What a binder needs on a mixed greasy and charged helical surface of AdhR

The chemical problem at this site is one of mixed company. The target presents a surface made of helices, where methionines, leucines, phenylalanines and a tyrosine lie among arginines, lysines, aspartates and glutamates. A binder has to cover the greasy residues snugly, and it also has to meet charges of both signs without placing like against like.

The target is the HTH-type transcriptional regulator AdhR from Veillonella, a member of a broad class of DNA-binding proteins that control gene expression. Every structure and every binding effect described here was computed; none was measured at the bench, so whether any of these designs really binds is unknown.

The target chain shown is: MKIGEFSKLVGLSISTLRYYEDQGFLHIERQNGIRNYHAEDIGFVQFIKRLKDMGMPLANIKRYADLRYAGGHTVRERMRLLQDHYQFIENGIKQLEGYKNNLEDKLELYEKVIGKESRE

The binder is a 66-residue miniprotein, and the first baseline is: SELSEKEAEEMFRMFFRLLRRLRKAEARSSGALKKKVRKLREAVADLMGDFMKASSGNSSEAWMKF

Predicted starting complex, target first:
Amino acid sequence: MKIGEFSKLVGLSISTLRYYEDQGFLHIERQNGIRNYHAEDIGFVQFIKRLKDMGMPLANIKRYADLRYAGGHTVRERMRLLQDHYQFIENGIKQLEGYKNNLEDKLELYEKVIGKESRE
Amino acid sequence: SELSEKEAEEMFRMFFRLLRRLRKAEARSSGALKKKVRKLREAVADLMGDFMKASSGNSSEAWMKF
């Protein structure tokens, strides 16, 4: 199918689809010089969007795509890329929770000081 | 070139743990942080949904698509 129909089908703009191809995330066949999207492109395009929305760095998305197009023998290496990104997200959550807890501790301390001054 | 059912299940368990943690973090957050955590949680949930659809009756083949 042509890019216009494919764009509507996957819910991504034509400019986004061109960008994904330019970055090497997608390898799209040409037929008579025109992009020709196939059924298997639907799932993978949406998967690339998931990786971007999860904050995966562009270099890692490119690496993932290179492995995917290399064939099924790379599936364990692709799994490791997802596991690594899972750990990155997990560490990020822990850090933000730590910052929030530190701020809450300071606010509790400040409230105790205000409370003592008001009871005079 | 195929993942075992055990390996596929381990990946699903990993993402389920992440979803639970993101739901908890989202409930405890507000404002711009809440919106960022929600977007991340939705992306993880969507990814798992993609794999569940593709793996109807054959989890190892789902990874061949992605």

In that starting model, binder helix 1 ran its greasy side chains M11, M14, F15, L18 and L22 along target residues from M79 to I93. Binder helix 2 set L40, V44, L47 and F51 against target F47, M54 and I89. The loops at the two ends of the binder added L3, W63 and F66. Around this core, binder E7 paired with target R76, R21 with E90 and E97, and D46 and D50 with R50.

The first mutant carried two swaps, E2Q in the binder's opening loop and D50N on helix 2. It ranked far lower than the baseline, which therefore stayed in place. In the baseline, E2 made a backbone hydrogen bond to target R76, and D50 formed a salt bridge with target R50. The mutant had no dependable modelled placement, so its contacts can't be compared. Both swaps removed a negative charge near a target arginine, which may have contributed, but the pair can't be separated.

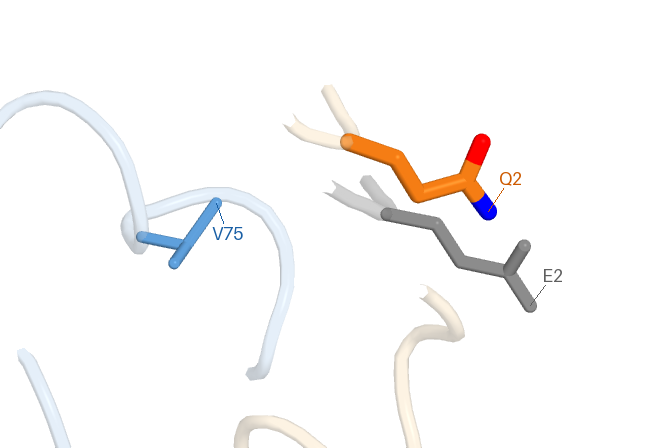
Close-up of E2Q, with the old side chain in gray, the new one in orange and target residue V75 in blue. The close-ups each come from a single predicted structure, whose polar contacts are dashed; only those that persist from model to model count as bonds in the text.

Next came L22A on helix 1 with D46N on helix 2. Predicted binding was essentially unchanged, and the baseline was kept. L22 had rested on target I93, and the smaller alanine made no lasting contact. D46 had both touched target R50 and formed a salt bridge with it; N46 kept the touch without the charge pairing. F51 also lost its contact with target F47. The contacts alone would suggest a loss, and they don't explain why the ranking held.

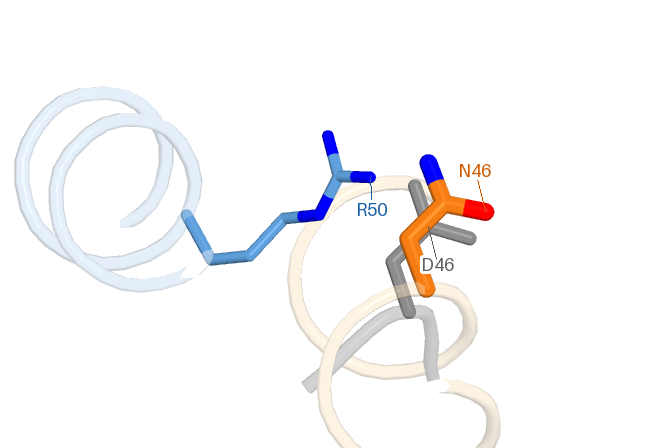
Close-up of D46N, with target residue R50.

The third mutant combined F51I, on helix 2, with F66Y, at the binder's very last position. Its predicted binding was about the same as the baseline's, so neither swap was carried forward. F51 had covered target F47, whereas I51 only grazed L82. Y66 stayed on F47 and kept its backbone hydrogen bonds to Y64 and R78, though it lost the contact with G43. D46 lost its salt bridge with R50, while F15 gained a contact with Y86 and D50 gained one with F47. Gains and losses may simply have offset each other.

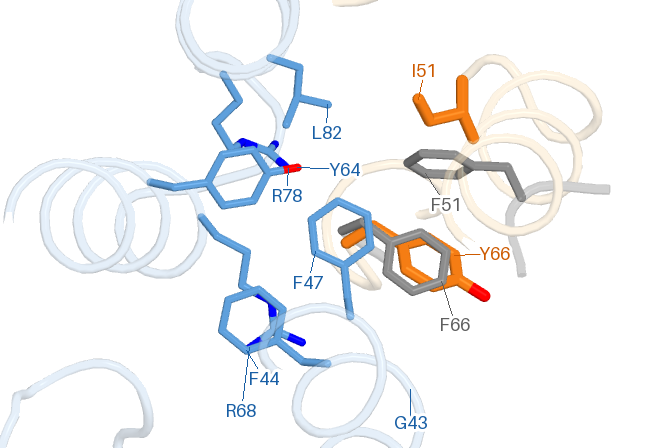
Close-up of F66Y and F51I, with target residues G43, F44, F47, Y64, R68, R78 and L82.

Two helix 1 swaps followed, E7Q and L18F. This mutant was predicted to bind more weakly, and the baseline stood. E7 had held a salt bridge with target R76; Q7, with no charge to offer, found no lasting partner. L18 had sat against Y86 and I89, while the bulkier F18 reached M79, L82, Q83 and Y86. The whole binder also settled in a different pose. The lost charge pair is a plausible cost, but the shift in pose keeps either swap from taking the blame alone.

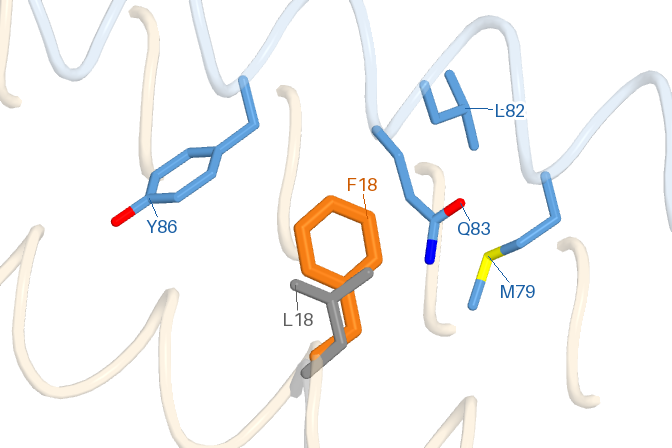
Close-up of L18F, with the old binder laid onto the new pose and target residues M79, L82, Q83 and Y86.

On helix 2, L33I and L47I were then made together. The modelled interface deteriorated, and the baseline remained. L33 had only brushed target L96, and I33 lost even that. L47 lay against F47, R50 and M54, and I47 touched the same three residues. Isoleucine has the same size as leucine but a different shape, so a poorer fit is possible; the listed contacts don't show one.

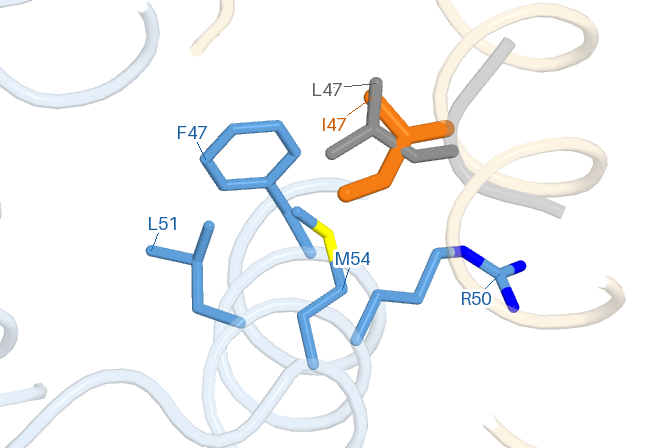
Close-up of L47I, with target residues F47, R50, L51 and M54.

The next mutant also changed helix 2, with L40I and D46N. It ranked higher than the baseline and replaced it, so both swaps were carried forward. I40 kept L40's contacts with target M54 and I89. N46 stayed against R50 but gave up the salt bridge, as it had when paired with L22A. Elsewhere, F15 gained Y86 and A43 gained R50. The shape of isoleucine may suit this greasy spot, although the two swaps arrived together and share the credit.

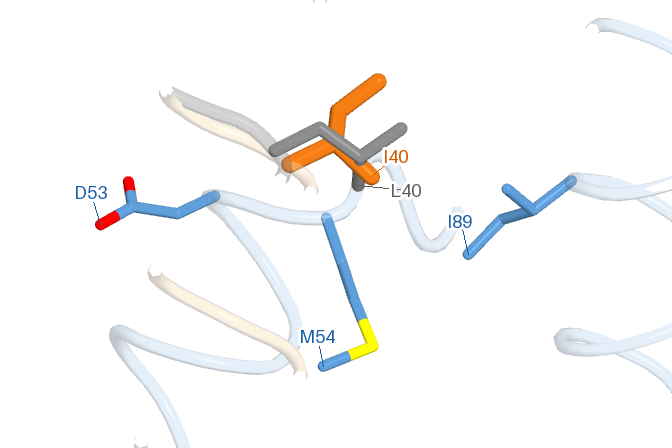
Close-up of L40I, with target residues D53, M54 and I89.

From this new baseline, L33H and K39E were introduced on helix 2. Predicted binding was reduced, and the baseline held. H33 grazed L96 much as L33 had. K39 had been in contact with target D53 and formed a salt bridge with it, while E39 barely met that residue. Glutamate and aspartate are both negative, so repulsion probably hurt here. R28 also lost its backbone hydrogen bond to K100, and the share due to L33H is unknown.

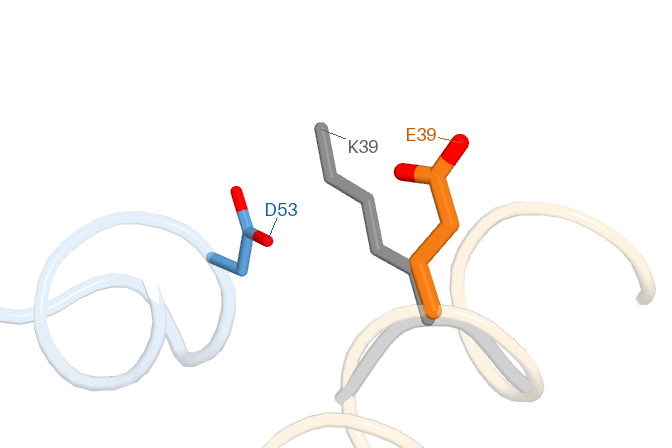
Close-up of K39E, with target residue D53.

The following mutant paired L22Y on helix 1 with I40V on helix 2. It ranked far lower, and the baseline was unchanged. L22 had rested on I93, but Y22 only skimmed I89. I40 had covered M54 and I89, and the smaller V40 merely brushed D53. M11 picked up L82 and Q83, and R17 gained a hydrogen bond to Y86, yet F51 lost F47 and W63 lost R78. A likely reason is that greasy contact was given up on both helices at once.

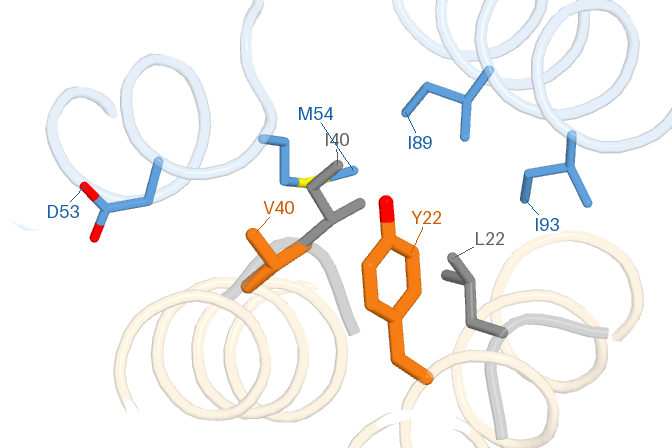
Close-up of I40V and L22Y, with target residues D53, M54, I89 and I93.

M14K on helix 1 and F66V at the end of the chain came next. This mutant was predicted to weaken binding, so the baseline stayed. M14 had touched Q83 and Y86, and K14 kept only Y86. F66 had covered G43 and F47 with backbone hydrogen bonds to Y64 and R78; V66 kept F47 and the bond to Y64 but lost the rest. Valine is smaller than phenylalanine and has no ring, which may account for part of the drop.

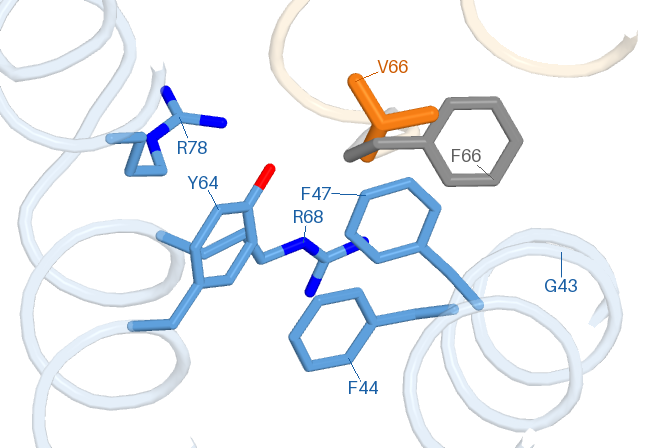
Close-up of F66V, with target residues G43, F44, F47, Y64, R68 and R78.

The same end position changed again in the next mutant, as F66K, alongside R28N on helix 1. The mutant ranked lower than the baseline, which was retained. K66 held on to F47 and both backbone hydrogen bonds, and its side chain made a new hydrogen bond to the backbone of G43. R28 had made a backbone hydrogen bond to K100 despite the like charges nearby, and N28 barely met that lysine. Trading an aromatic ring for a charged chain may not have suited the greasy surface of F47, though R28N could have contributed.

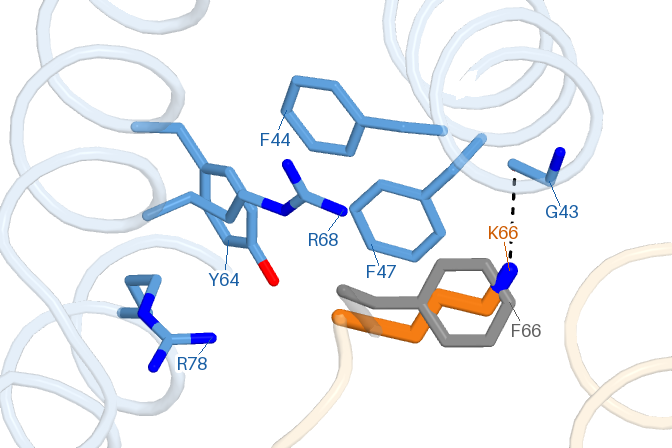
Close-up of F66K, with target residues G43, F44, F47, Y64, R68 and R78.

Both ends of the chain were involved in the next mutant, with S1D in the first loop and W63F in the last. The modelled interface improved, and this mutant became the baseline. S1 had made no lasting contact, whereas D1 lay against target H73. W63 had spread over V75, R78, M79 and L82; F63 kept only M79 and the backbone hydrogen bond to R78. M11 gained L82 and Q83, and M64 gained V75. The smaller ring may have let its neighbors settle better, but S1D could equally have mattered.

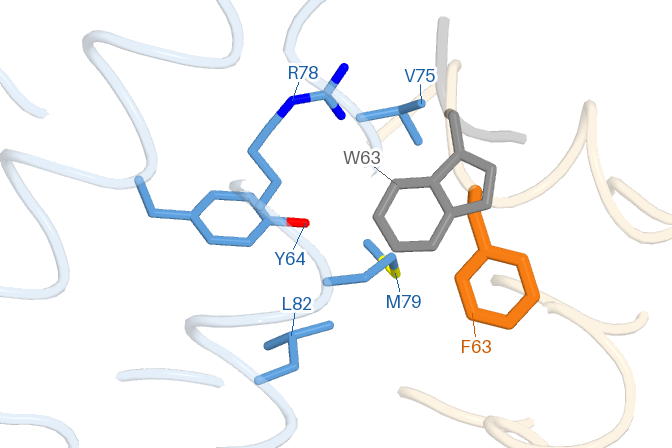
Close-up of W63F, with target residues Y64, V75, R78, M79 and L82.

Against this baseline, E7V and L22S were tried on helix 1. Predicted binding was greatly reduced, and the baseline was kept. E7 had been paired with R76 and L22 had rested on I93. The mutant's placement was too uncertain to read contacts from. Still, valine can't form a salt bridge and serine is small and polar, so both swaps probably removed something useful.

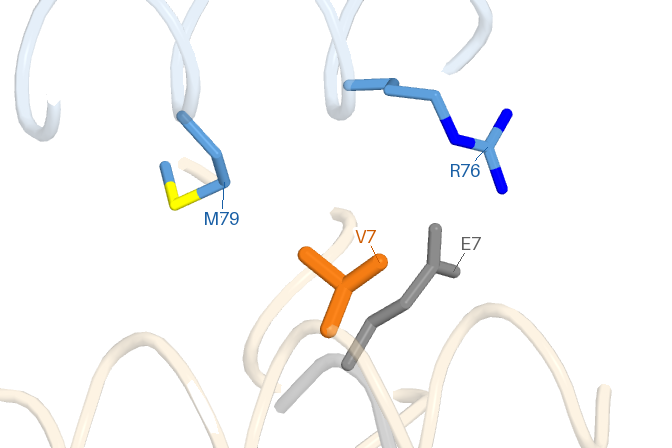
Close-up of E7V, with the mutant laid onto the earlier design's pose and target residues R76 and M79.

Two tryptophans then went into the final loop, F63W and F66W. The mutant ranked far lower, leaving the baseline as it was. W63 added L82 to its contact with M79, and W66 kept all the contacts of F66. Elsewhere, L3 lost R76, A43 lost M54 and D50 lost its contact with R50. Tryptophan is the largest side chain, so crowding is a fair inference, with those distant losses as its possible trace.

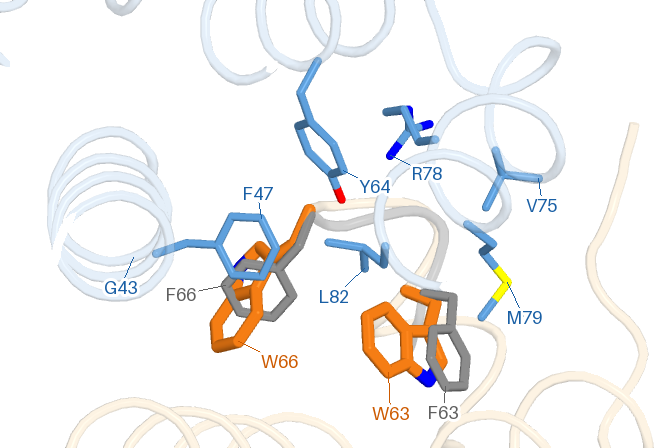
Close-up of F66W and F63W, with target residues G43, F47, Y64, V75, R78, M79 and L82.

L3P in the first loop and R28D on helix 1 formed the next pair. Predicted binding was about unchanged, so the baseline stood. P3 stayed on V75 and M79 but lost R76, which D1 now touched. R28 had carried a positive charge close to K100, and D28 formed a salt bridge with that lysine instead. The better charge match brought no net gain in the prediction, perhaps because L3P offset it.

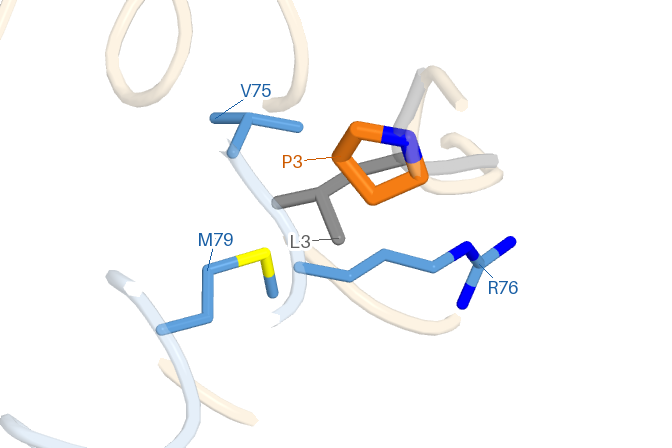
Close-up of L3P, with target residues V75, R76 and M79.

I40L and F51Y followed on helix 2, the first of them restoring the starting residue. This mutant was predicted to bind less well, and the baseline remained. L40 touched M54 and I89 just as I40 had. F51 had covered F47 and L82, while Y51 kept only F47. L3 also lost R76, and L33 lost L96. Tyrosine's added polar group may be unwelcome in this greasy patch, but the reversal at 40 may have cost something too.

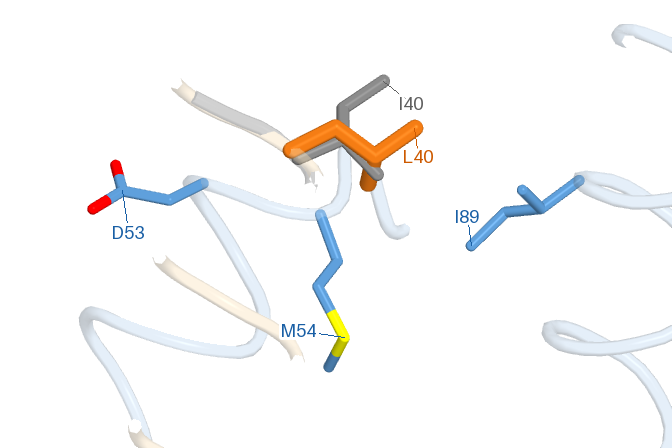
Close-up of I40L, with target residues D53, M54 and I89.

The next mutant joined E2L, in the first loop, to F66Y, at the last position. It ranked higher and took over as the baseline. L2 kept the backbone hydrogen bond to R76 that E2 had made, so that contact didn't depend on the glutamate side chain. Y66 held G43, F47 and both backbone hydrogen bonds, and added F44. F51 gained M79, while F15 lost L82. The wider contact of Y66 may have helped; F66Y had made no net difference beside F51I, so E2L may also deserve credit.

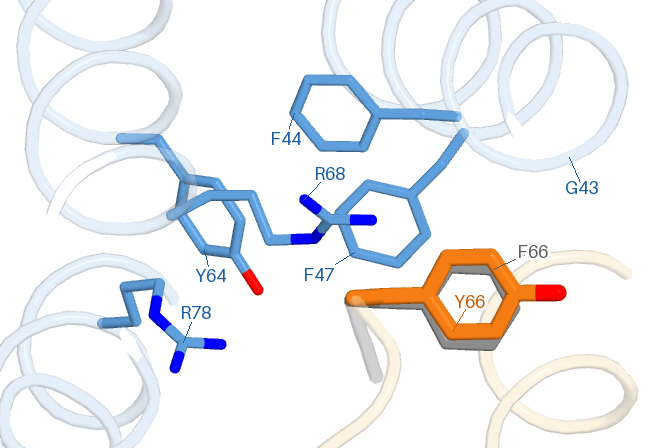
Close-up of F66Y, with target residues G43, F44, F47, Y64, R68 and R78.

K39I on helix 2 and M64V in the last loop were then tested against it. Predicted binding was about the same, and the baseline was kept. I39 stayed against D53 but couldn't form K39's salt bridge. M64 had only grazed G72 and R78, whereas V64 made a backbone hydrogen bond to R78. R28 regained its backbone hydrogen bond to K100. These new bonds may have balanced the lost charge pair.

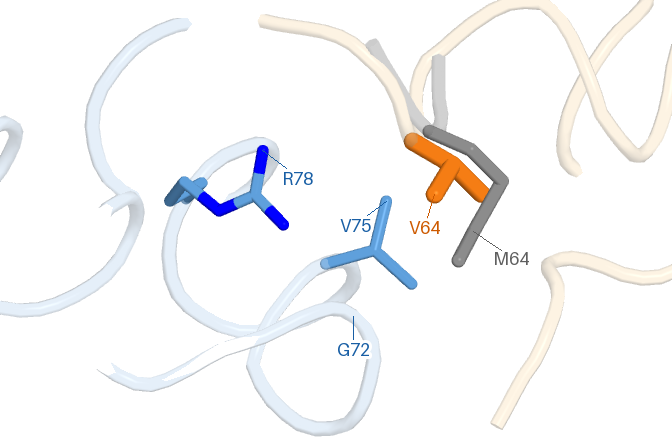
Close-up of M64V, with target residues G72, V75 and R78.

The last mutant brought together R28D on helix 1 and K39I on helix 2. Its predicted binding matched the baseline's, so neither swap was adopted. R28 had barely met E97 and K100, and D28 formed a salt bridge with K100. I39 again touched D53 without pairing with it. One salt bridge was gained as another was lost, which may be why the ranking didn't move.

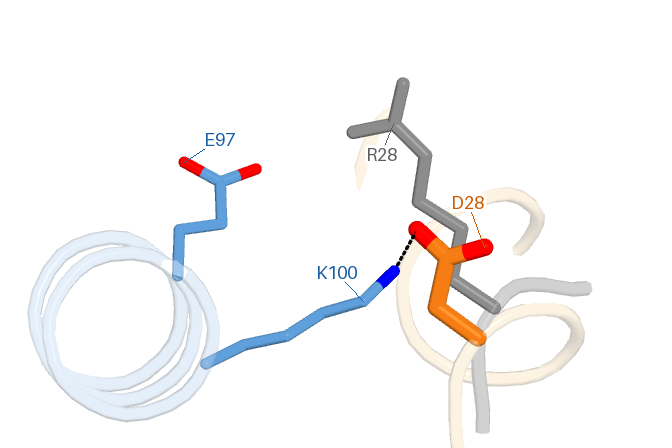
Close-up of R28D, with target residues E97 and K100.

The overall best was therefore the E2L/F66Y mutant, which also carried S1D, L40I, D46N and W63F. It ranked far higher than the starting design in the predictions, and its modelled interface was well defined.

The final binder sequence is: DLLSEKEAEEMFRMFFRLLRRLRKAEARSSGALKKKVRKIREAVANLMGDFMKASSGNSSEAFMKY

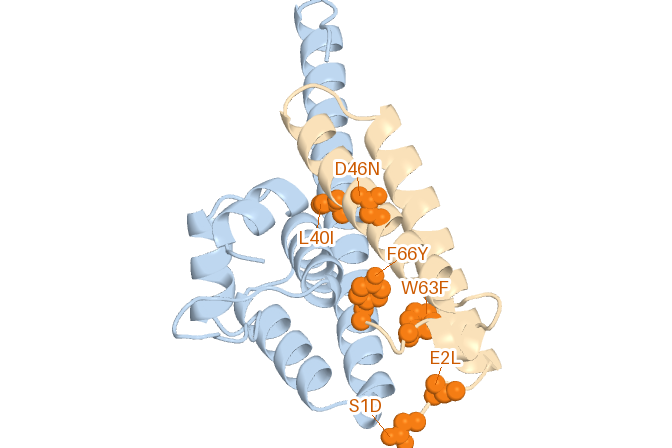
The whole final complex, with the target in pale blue, the binder in pale orange and the side chains that differ from the start as orange spheres.

What, then, does this target want from a binder? The predictions favor a greasy seam along both helices. On helix 1, M11, M14, L18 and L22 cover the target from M79 to I93. L22 looks best left greasy: its swaps to tyrosine and serine came in mutants that fell far, although alanine was tolerated beside D46N. On helix 2, I40, V44, L47 and F51 cover F47, M54 and I89. Isoleucine was in the better-ranked design each time it was compared with leucine or valine at position 40, but always with a second swap in play. At position 47, leucine remains the safer choice.

Charge should be matched to place. A negative residue at 7 faces R76, and both mutants that lost it ranked lower. D50 faces R50 and is worth keeping, though its one test was shared with E2Q. Position 46 did well with a neutral asparagine against the same arginine. At 39, lysine or isoleucine served beside D53, while glutamate is best avoided. At 28, aspartate can pair with K100, but it brought no predicted gain.

In the closing loop, the predictions favor rings of moderate size: phenylalanine at 63 and tyrosine at 66, the latter lying over G43, F44 and F47. Valine, lysine and tryptophan at 66 all appeared in lower-ranked mutants. Since nearly every swap traveled with another, these are leanings to test one at a time, and then in the laboratory.